The target was the peptidyl-prolyl cis-trans isomerase FKBP1B.

Target sequence: MGVEIETISPGDGRTFPKKGQICVVHYTGMLQNGKKFDSSRDRNKPFKFRIGKQEVIKGFEEGAAQMSLGQRAKLTCTPDVAYGATGHPGVIPPNATLIFDVELLNLE

Starting minibinder sequence: NEENLSQEQLRNQVFFYRMLIHRYEDQLDDPEGRRKYLRYRREKRKFRRMLRERFGDEEAAEEEAEDEAEDQ

Modelled complex:
Amino acid sequence: MGVEIETISPGDGRTFPKKGQICVVHYTGMLQNGKKFDSSRDRNKPFKFRIGKQEVIKGFEEGAAQMSLGQRAKLTCTPDVAYGATGHPGVIPPNATLIFDVELLNLE
Amino acid sequence: NEENLSQEQLRNQVFFYRMLIHRYEDQLDDPEGRRKYLRYRREKRKFRRMLRERFGDEEAAEEEAEDEAEDQ
């Protein structure tokens, strides 16, 4: 119902993002059929966003907030916490469940 | 239709363009990469402006102020 989190590699289990911090992540975004629509890993360049500022879709933010430093996790975001019925033409279909492979590299 | 997007839908569009900006922001030496970067930055700012104007979105207003300071 929203975001499901599956740990790929554990983090430290104690250092979690606080509202206002910058999360430094690698991510790969995929459709449910496995088709990749974007990846920071392909560019070898981490992505940064400020948590708690609604700079990312709801599922990504809620998932990242539950990750500890160093954790890598698979976030499964149902449409309700992703792009809903709107999607993004040509890239994200309507009512798409999105899968993000996210690694929390650092907090700044 | 952009006119009917909810506040959450507008935020999601802003994020989509942030991903595209991130993809192209280190390709400014290439004319094609620079053109895409500038276009996606413009699209992001458009949807963010809609957030502020239509919904009084405080985070959108804060980001607009940060962009204006950075541009100076």
């Amino acid at each position: 119902m929203g975001v499901e989190i599956e740990t790929i590699s554990p983090g430290d289990g104690r250092t979690f993002p606080k509202k206002g911090q910058i999360c430094v992540v690698h991510y790969t975004g995929m459709l449910q059929n496995g088709k990749k629509f974007d990846s920071s890993r392909d560019r070898n360049k981490p992505f940064k966003f400020r948590i708690g500022k609604q700079e990312v879709i709801k599922g990504f933010e809620e998932g990242a907030a539950q990750m500890s430093l160093g954790q890598r996790a698979k976030l499964t975001c149902t449409p309700d916490v992703a792009y809903g019925a709107t999607g993004h033409p040509g890239v994200i279909p309507p009512n798409a469940t999105l899968i993000f492979d996210v690694e929390l590299l650092n907090l700044e | 239709n952009e006119e009917n997007l909810s506040q959450e839908q507008l935020r999601n569009q802003v994020f989509f363009y942030r991903m595209l900006i991130h993809r192209y922001e280190d390709q400014l030496d290439d004319p094609e990469g620079r053109r895409k970067y500038l276009r996606y930055r413009r699209e992001k700012r458009k949807f963010r402006r809609m957030l502020r104007e239509r919904f009084g979105d405080e985070e959108a207003a804060e980001e607009e102020a940060e962009d204006e300071a950075e541009d100076q």

All structures and binding effects described here were computed rather than measured.

The first mutant changed binder Gln9 to Asp, in helix 1. Given this replacement, the model expected improved binding. Both side chains hydrogen-bonded to target Thr86. The shorter, charged aspartate may have been a better partner for that hydroxyl, although the contacts alone did not explain the gain. Asp9 entered the parent sequence, the best design so far and the basis for the next comparison.

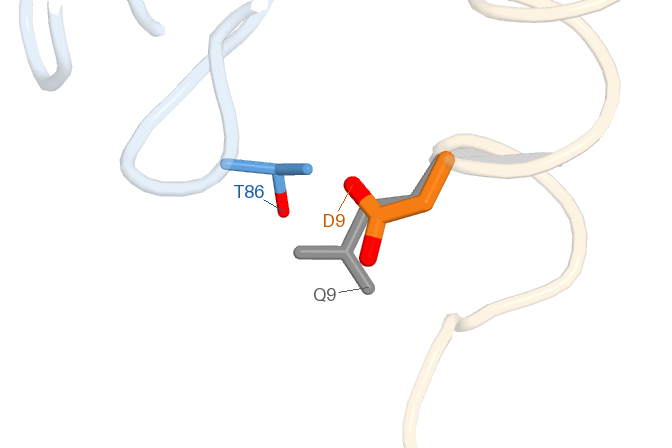
Binder Gln9 to Asp beside target Thr86, with the old side chain in gray, the new one in orange and the target in blue. Throughout, dashed lines are the polar contacts of just the one model drawn; the description keeps to bonds found in a majority of the models.

Per the model, Phe16 to Leu, in the binder's first helix, greatly impaired recognition. The phenyl ring had rested against target loop residues Tyr83, His88 and Val91. The mutant could not be placed reliably on the target, suggesting that a branched aliphatic group was a poor substitute for the flat ring. Phe16 stayed.

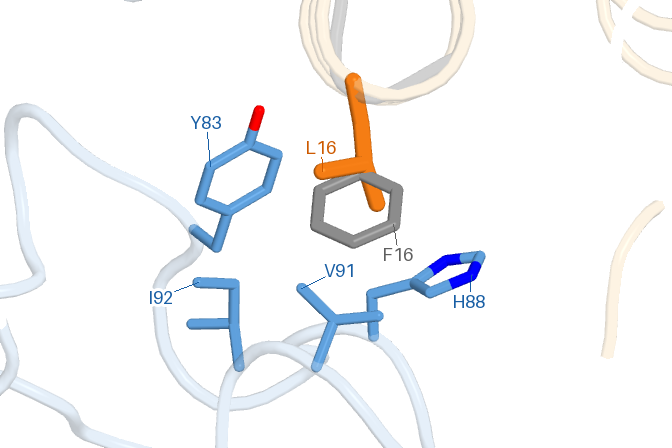
Binder Phe16 to Leu, with target Tyr83, His88, Val91 and Ile92.

When Arg11 to Gln was introduced in the same helix, the prediction was looser binding. Arginine had both hydrogen-bonded to target Gln54 and packed against it. The shorter glutamine preserved only the bond, so lost packing may have contributed. The replacement was dropped.

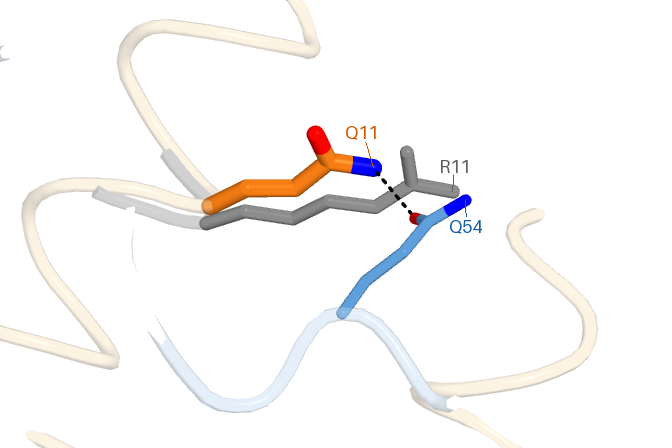
Binder Arg11 to Gln beside target Gln54.

For Arg18 to Met, also in helix 1, the computed verdict was improved binding. Arginine had lain against target Glu55 and bonded to its backbone, whereas methionine only grazed target Phe47 and Glu55. Elsewhere, however, the backbones of binder Asn12 and Phe16 gained hydrogen bonds to target Tyr83, and binder His22 met target Ser40. The smaller, neutral residue perhaps let the helix settle more favorably. Met18 was carried forward.

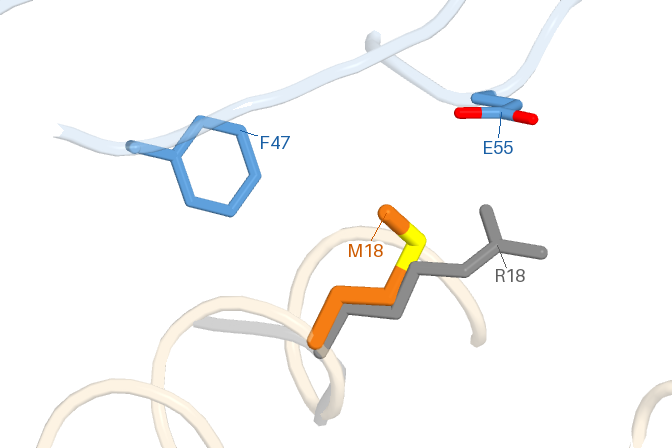
Binder Arg18 to Met, with target Phe47 and Glu55.

Changing binder Arg11 to Tyr was predicted to impair binding severely. Tyrosine packed against target Gln54, just as arginine did in this parent sequence, so the contacts left the penalty unexplained. Arg11 was retained.

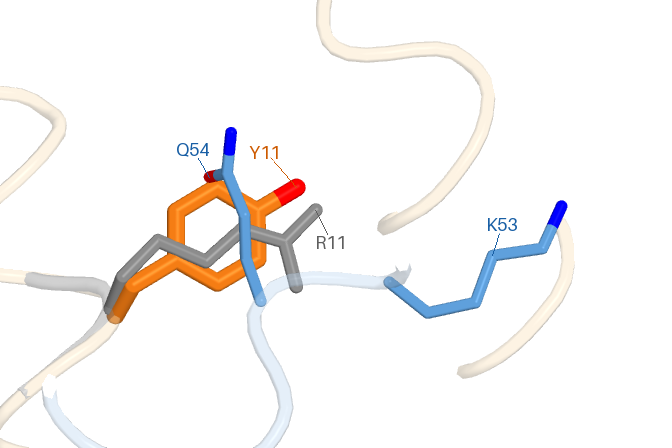
Binder Arg11 to Tyr near target Lys53 and Gln54.

With Phe15 to Leu in helix 1, the binder's modelled hold loosened. Phenylalanine had occupied a largely hydrophobic site formed by target Phe47, Glu55, Val56, Ile57 and Phe60. Leucine reached neither aromatic residue, and binder Asn12 lost its packing against target Ile57 and its backbone bond to target Tyr83. The site apparently required reach as well as hydrophobicity, and Phe15 remained.

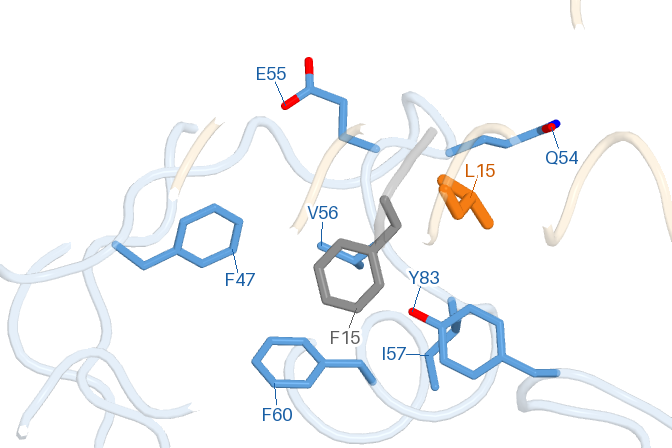
Binder Phe15 to Leu among target Phe47, Glu55, Val56, Ile57 and Phe60.

Given Phe16 to Tyr in the binder, the model expected greatly diminished binding. The ring still met target Tyr83, His88 and Val91, but contact with target Ile92 and the backbone hydrogen bond to Tyr83 were lost. The added hydroxyl may have been hard to accommodate against this loop, displacing the ring. The parent sequence stood.

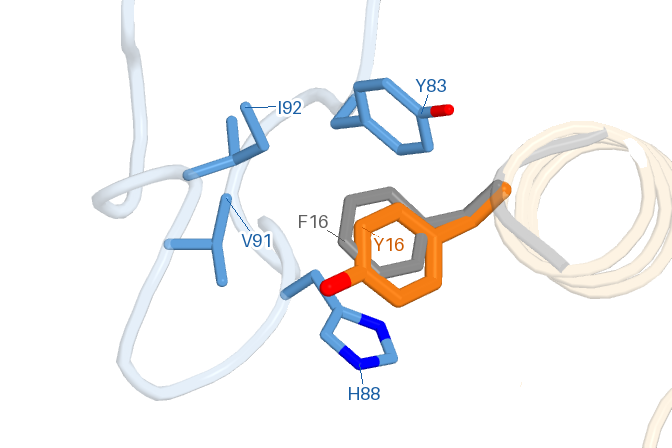
Binder Phe16 to Tyr, with target Tyr83, His88, Val91 and Ile92.

According to the model, binder Phe16 to Gln sharply impaired recognition. Glutamine hydrogen-bonded to target Tyr83 and lay against it and His88, but missed the nonpolar Val91 and Ile92. Binder Met19 and Arg23 also lost their contacts with target Phe37. A polar bond seemed to be poor compensation for the ring's fit, and the mutant was set aside.

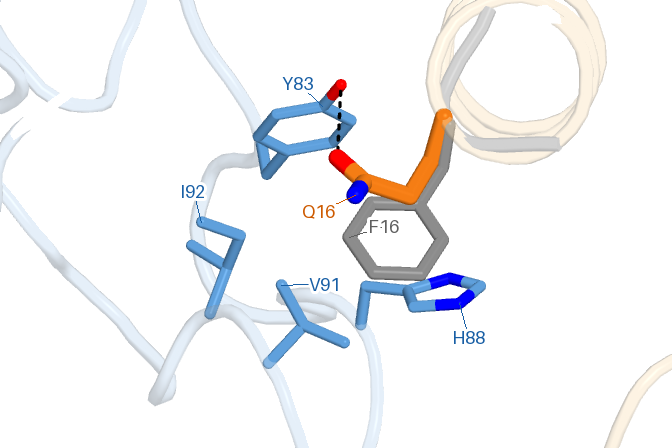
Binder Phe16 to Gln, with target Tyr83, His88, Val91 and Ile92.

Introducing His22 to Asp, late in the binder's first helix, gave much looser predicted binding. Histidine had nestled among target Ser40, Arg43, Lys45 and Phe47, hydrogen-bonding to Arg43 and to the backbones of Lys45 and Pro46. No dependable bound arrangement emerged for the mutant. Despite the positive charges nearby, a carboxylate probably could not replace a ring able to pack and to both donate and accept hydrogen bonds. His22 was kept.

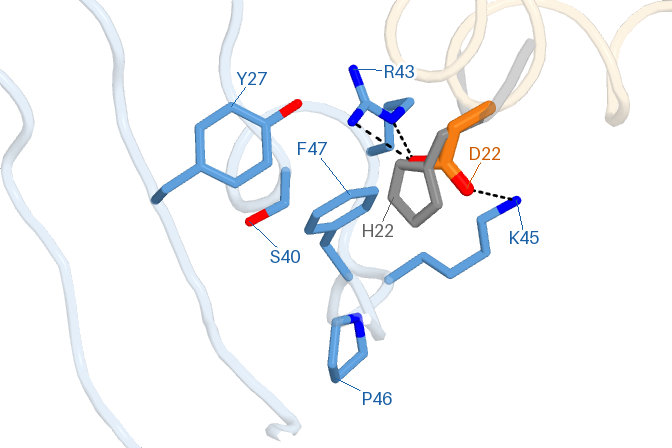
Binder His22 to Asp among target Ser40, Arg43, Lys45, Pro46 and Phe47.

The computed verdict on Glu63 to Arg, in binder helix 3, was stronger binding. Glutamate had sat near the similarly charged target Glu55, and arginine turned that encounter into a salt bridge. It also packed against target Arg50, despite their shared positive charge. The more favorable pairing with Glu55 plausibly outweighed this new repulsion. Arg63 joined the parent sequence.

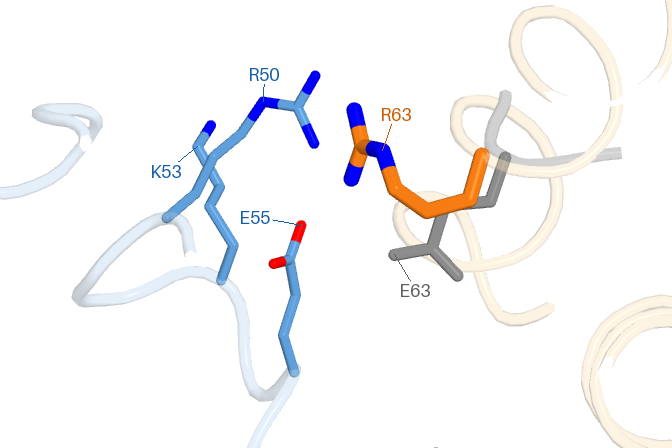
Binder Glu63 to Arg near target Arg50, Lys53 and Glu55.

Glu59 to Tyr, in the same binder helix, made little difference to predicted binding. Tyrosine gave up a salt bridge to target Lys53 but still lay against it, and added packing and a hydrogen bond with target Glu55. Meanwhile, binder Asp9 lost its bond to target Thr86, and binder Arg63 and Glu66 lost contacts with target Arg50. Gains and losses appeared to cancel, and the mutant was not adopted.

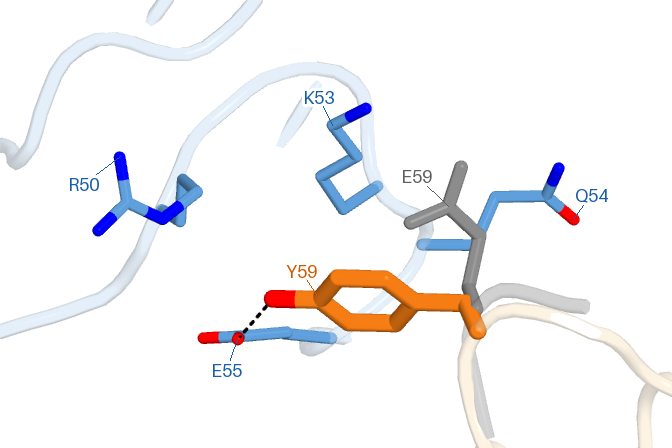
Binder Glu59 to Tyr near target Arg50, Lys53, Gln54 and Glu55.

With Leu5 to Phe, in the loop before helix 1, the binder's computed hold was essentially unchanged. The ring rested against target Thr86, which leucine had only brushed, and binder Phe16 gained contact with target Ile92. The added packing brought no clear benefit, so the parent sequence kept Leu5.

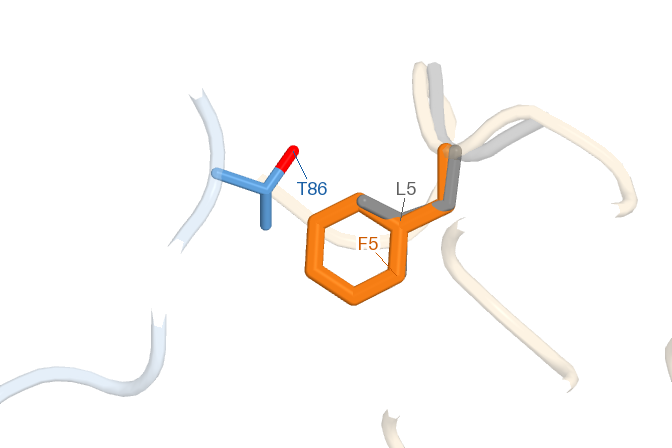
Binder Leu5 to Phe beside target Thr86.

Given binder Phe16 to Ala, the model expected diminished binding. Alanine retained the backbone bond to target Tyr83 and contact with Tyr83 and His88, but fell short of Val91. Binder Phe15 and Met19 also parted from target Phe60 and Phe37, respectively. The penalty was milder than those of leucine, tyrosine and glutamine in earlier parent sequences, suggesting that an ill-fitting side chain could cost more than an empty space. Phe16 stayed.

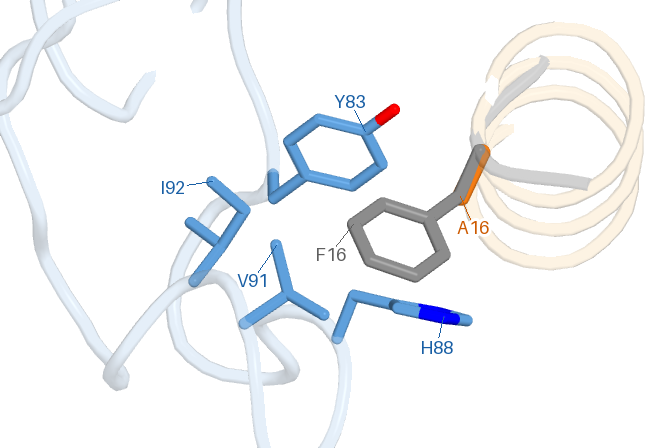
Binder Phe16 to Ala, with target Tyr83, His88, Val91 and Ile92.

The next mutant combined binder Leu5 to Phe, Ile21 to Val, Glu59 to Tyr and Arg63 to Gln. Per the model, the set enhanced recognition. Phe5 met target Thr86, Tyr59 lay against target Lys53 and Glu55, and both Tyr59 and Gln63 hydrogen-bonded to Glu55. Position 21, in helix 1, had no lasting target contact before or after.

Neutral Gln63 surrendered a salt bridge but removed a positive charge from beside target Arg50, which may have suited this surface of mixed charge. Still, no single replacement could be credited, since Phe5 and Tyr59 had each changed little alone and the other two were never isolated. All four were carried forward.

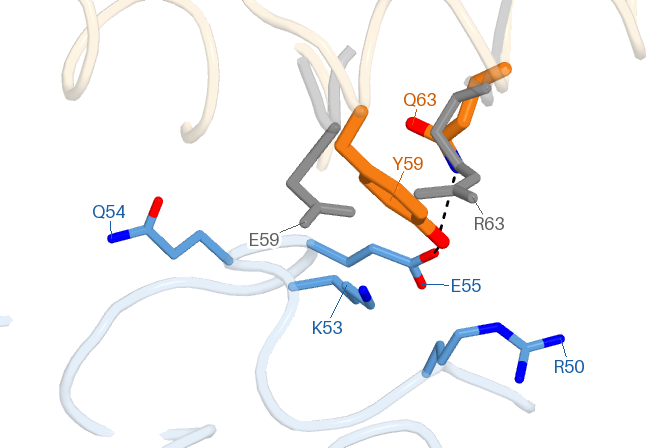
Binder Glu59 to Tyr and Arg63 to Gln, with target Arg50, Lys53, Gln54 and Glu55.

When Asn1 to Asp, Phe16 to Ala, Tyr59 to Pro and Glu66 to Ala were introduced into the binder together, predicted binding became far looser. Positions 1 and 66 had no persistent target partner in either form. Ala16 lost target Val91, Ile92 and the backbone bond to Tyr83. Pro59 merely skimmed target Lys53 and Gln54 and, lacking a backbone amide hydrogen, may have disturbed helix 3. Ala16 probably contributed, given its effect alone. None was kept.

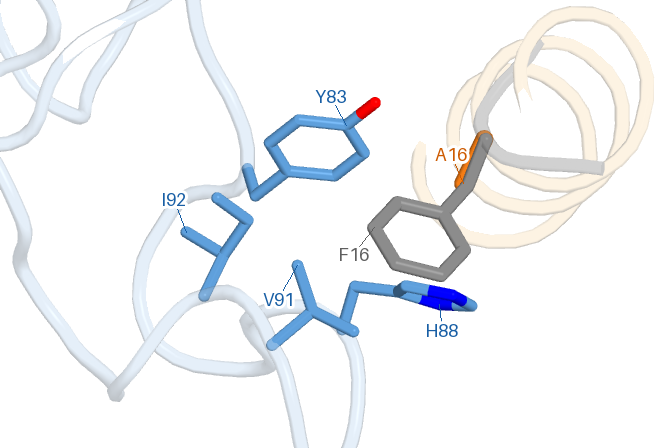
Binder Phe16 to Ala in the combined mutant, with target Tyr83, His88, Val91 and Ile92.

For Glu8 to Met, early in binder helix 1, the modelled verdict was roughly steady binding. Either side chain made only glancing contact with target Lys58 and Asp80, which probably explained why removing the charge mattered so little. Glu8 remained.

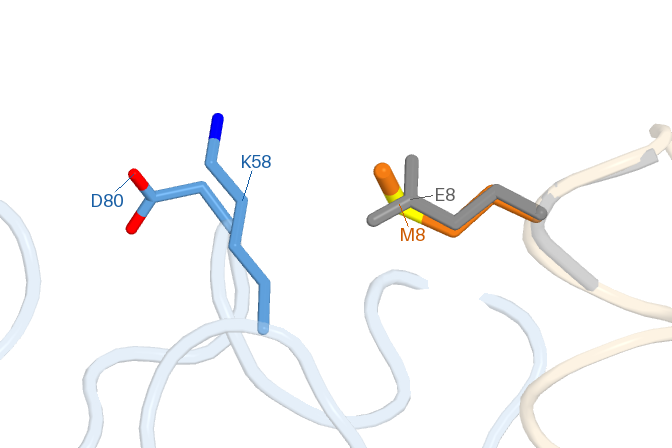
Binder Glu8 to Met near target Lys58 and Asp80.

Binder His22 to Gln was predicted to weaken binding greatly. Glutamine still touched target Phe47 and formed different hydrogen bonds, to target Lys45 and Lys48, but lost the links to Arg43 and Pro46. Farther along the interface, both binder backbone bonds to target Tyr83 disappeared. As with aspartate, polarity seemed insufficient without the geometry of the imidazole ring. The replacement was discarded.

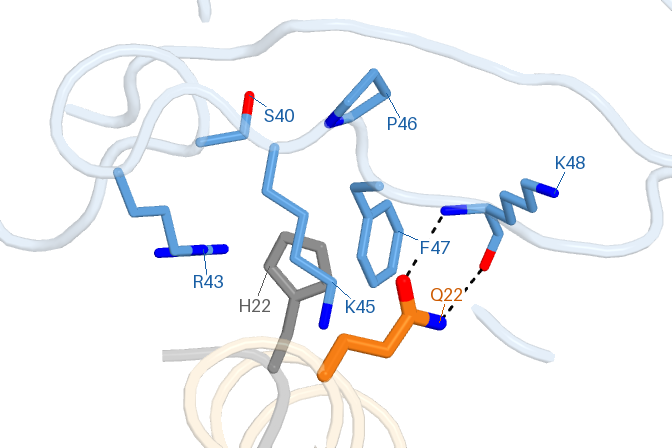
Binder His22 to Gln among target Arg43, Lys45, Pro46, Phe47 and Lys48.

With Leu10 to Ala, Phe16 to Ala, Met19 to Arg and Tyr59 to Ala, the binder's predicted hold loosened greatly. In helix 1, Arg19 preserved methionine's packing against target Tyr27 and Phe37 while adding a salt bridge to target Asp38 and a hydrogen bond to Tyr83. However, Ala16 lost target Val91 and Ile92, and Ala59 lost target Glu55. Position 10 had no stable target contact either way. Removing two rings may have outweighed the new polar bonds, but the effect of Arg19 itself remained unknown. The parent sequence stood.

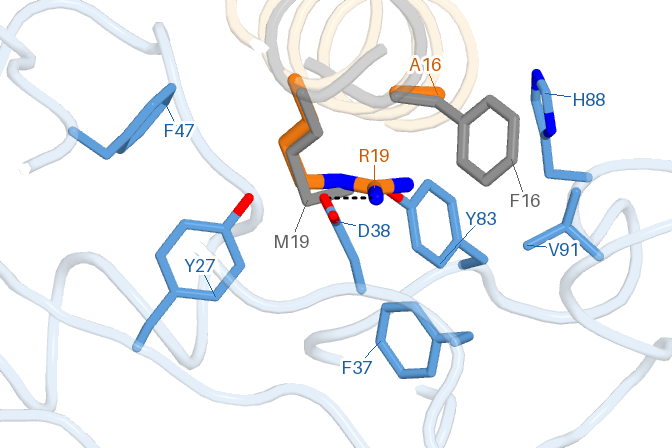
Binder Met19 to Arg and Phe16 to Ala, with target Tyr27, Phe37, Asp38, Tyr83, His88 and Val91.

Given binder Phe15 to His, Tyr17 to Asn, Met18 to Asn and Glu25 to Asp, all in helix 1, the model expected much diminished binding. His15 bonded to the backbones of target Gln54 and Val56 but lost Phe47 and Phe60. Asn17 gave up the packing against target His88, and Asn18 scarcely reached target Phe47, on which methionine had rested. Asp25 kept the salt bridge to target Lys45 without the packing. The shared loss of nonpolar contact was a likely cause, though it could not be apportioned. The set was not adopted.

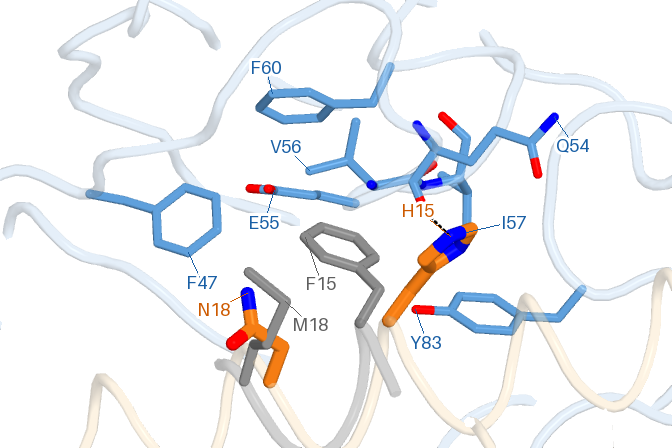
Binder Phe15 to His and Met18 to Asn, with target Phe47, Gln54, Glu55, Val56 and Phe60.

The best design overall carried Leu5 to Phe, Gln9 to Asp, Arg18 to Met, Ile21 to Val, Glu59 to Tyr and Glu63 to Gln. Its interface was modelled with confidence, and it was predicted to bind far better than the starting design.

Final sequence: NEENFSQEDLRNQVFFYMMLVHRYEDQLDDPEGRRKYLRYRREKRKFRRMLRERFGDEYAAEQEAEDEAEDQ

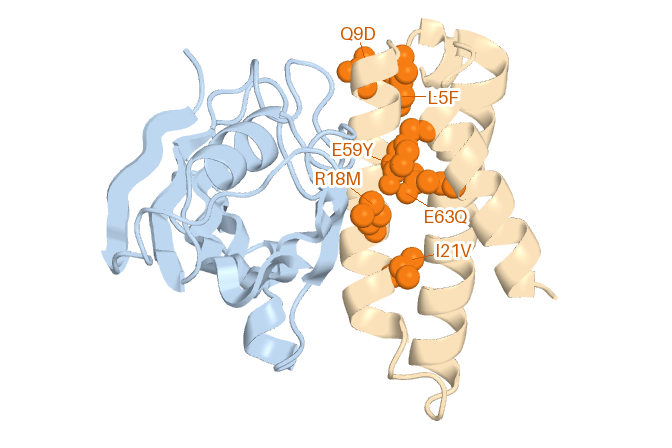
The final complex, with the target in pale blue, the binder in pale orange and side chains that differ from the start as orange spheres.

The predictions favored an interface carried by three rings on binder helix 1. These were Phe15 against target Phe47, Val56, Ile57 and Phe60; Phe16 against target Tyr83, His88, Val91 and Ile92; and His22, bonded to target Arg43 and the nearby backbone. Around them, the model preferred aspartate at binder position 9 for target Thr86, arginine at 11 for target Gln54, and methionine over arginine at 18, beside target Phe47. On helix 3, it favored a hydrogen-bond donor at 63 facing target Glu55. Binder Phe5 and Tyr59 belonged to the best combination but offered no clear advantage alone.

The predictions argued against an acidic residue at binder position 63, leucine at 15, glutamine or tyrosine at 11, and aspartate or glutamine at 22. They disfavored every replacement tried at 16, where even one added hydroxyl carried a large computed cost.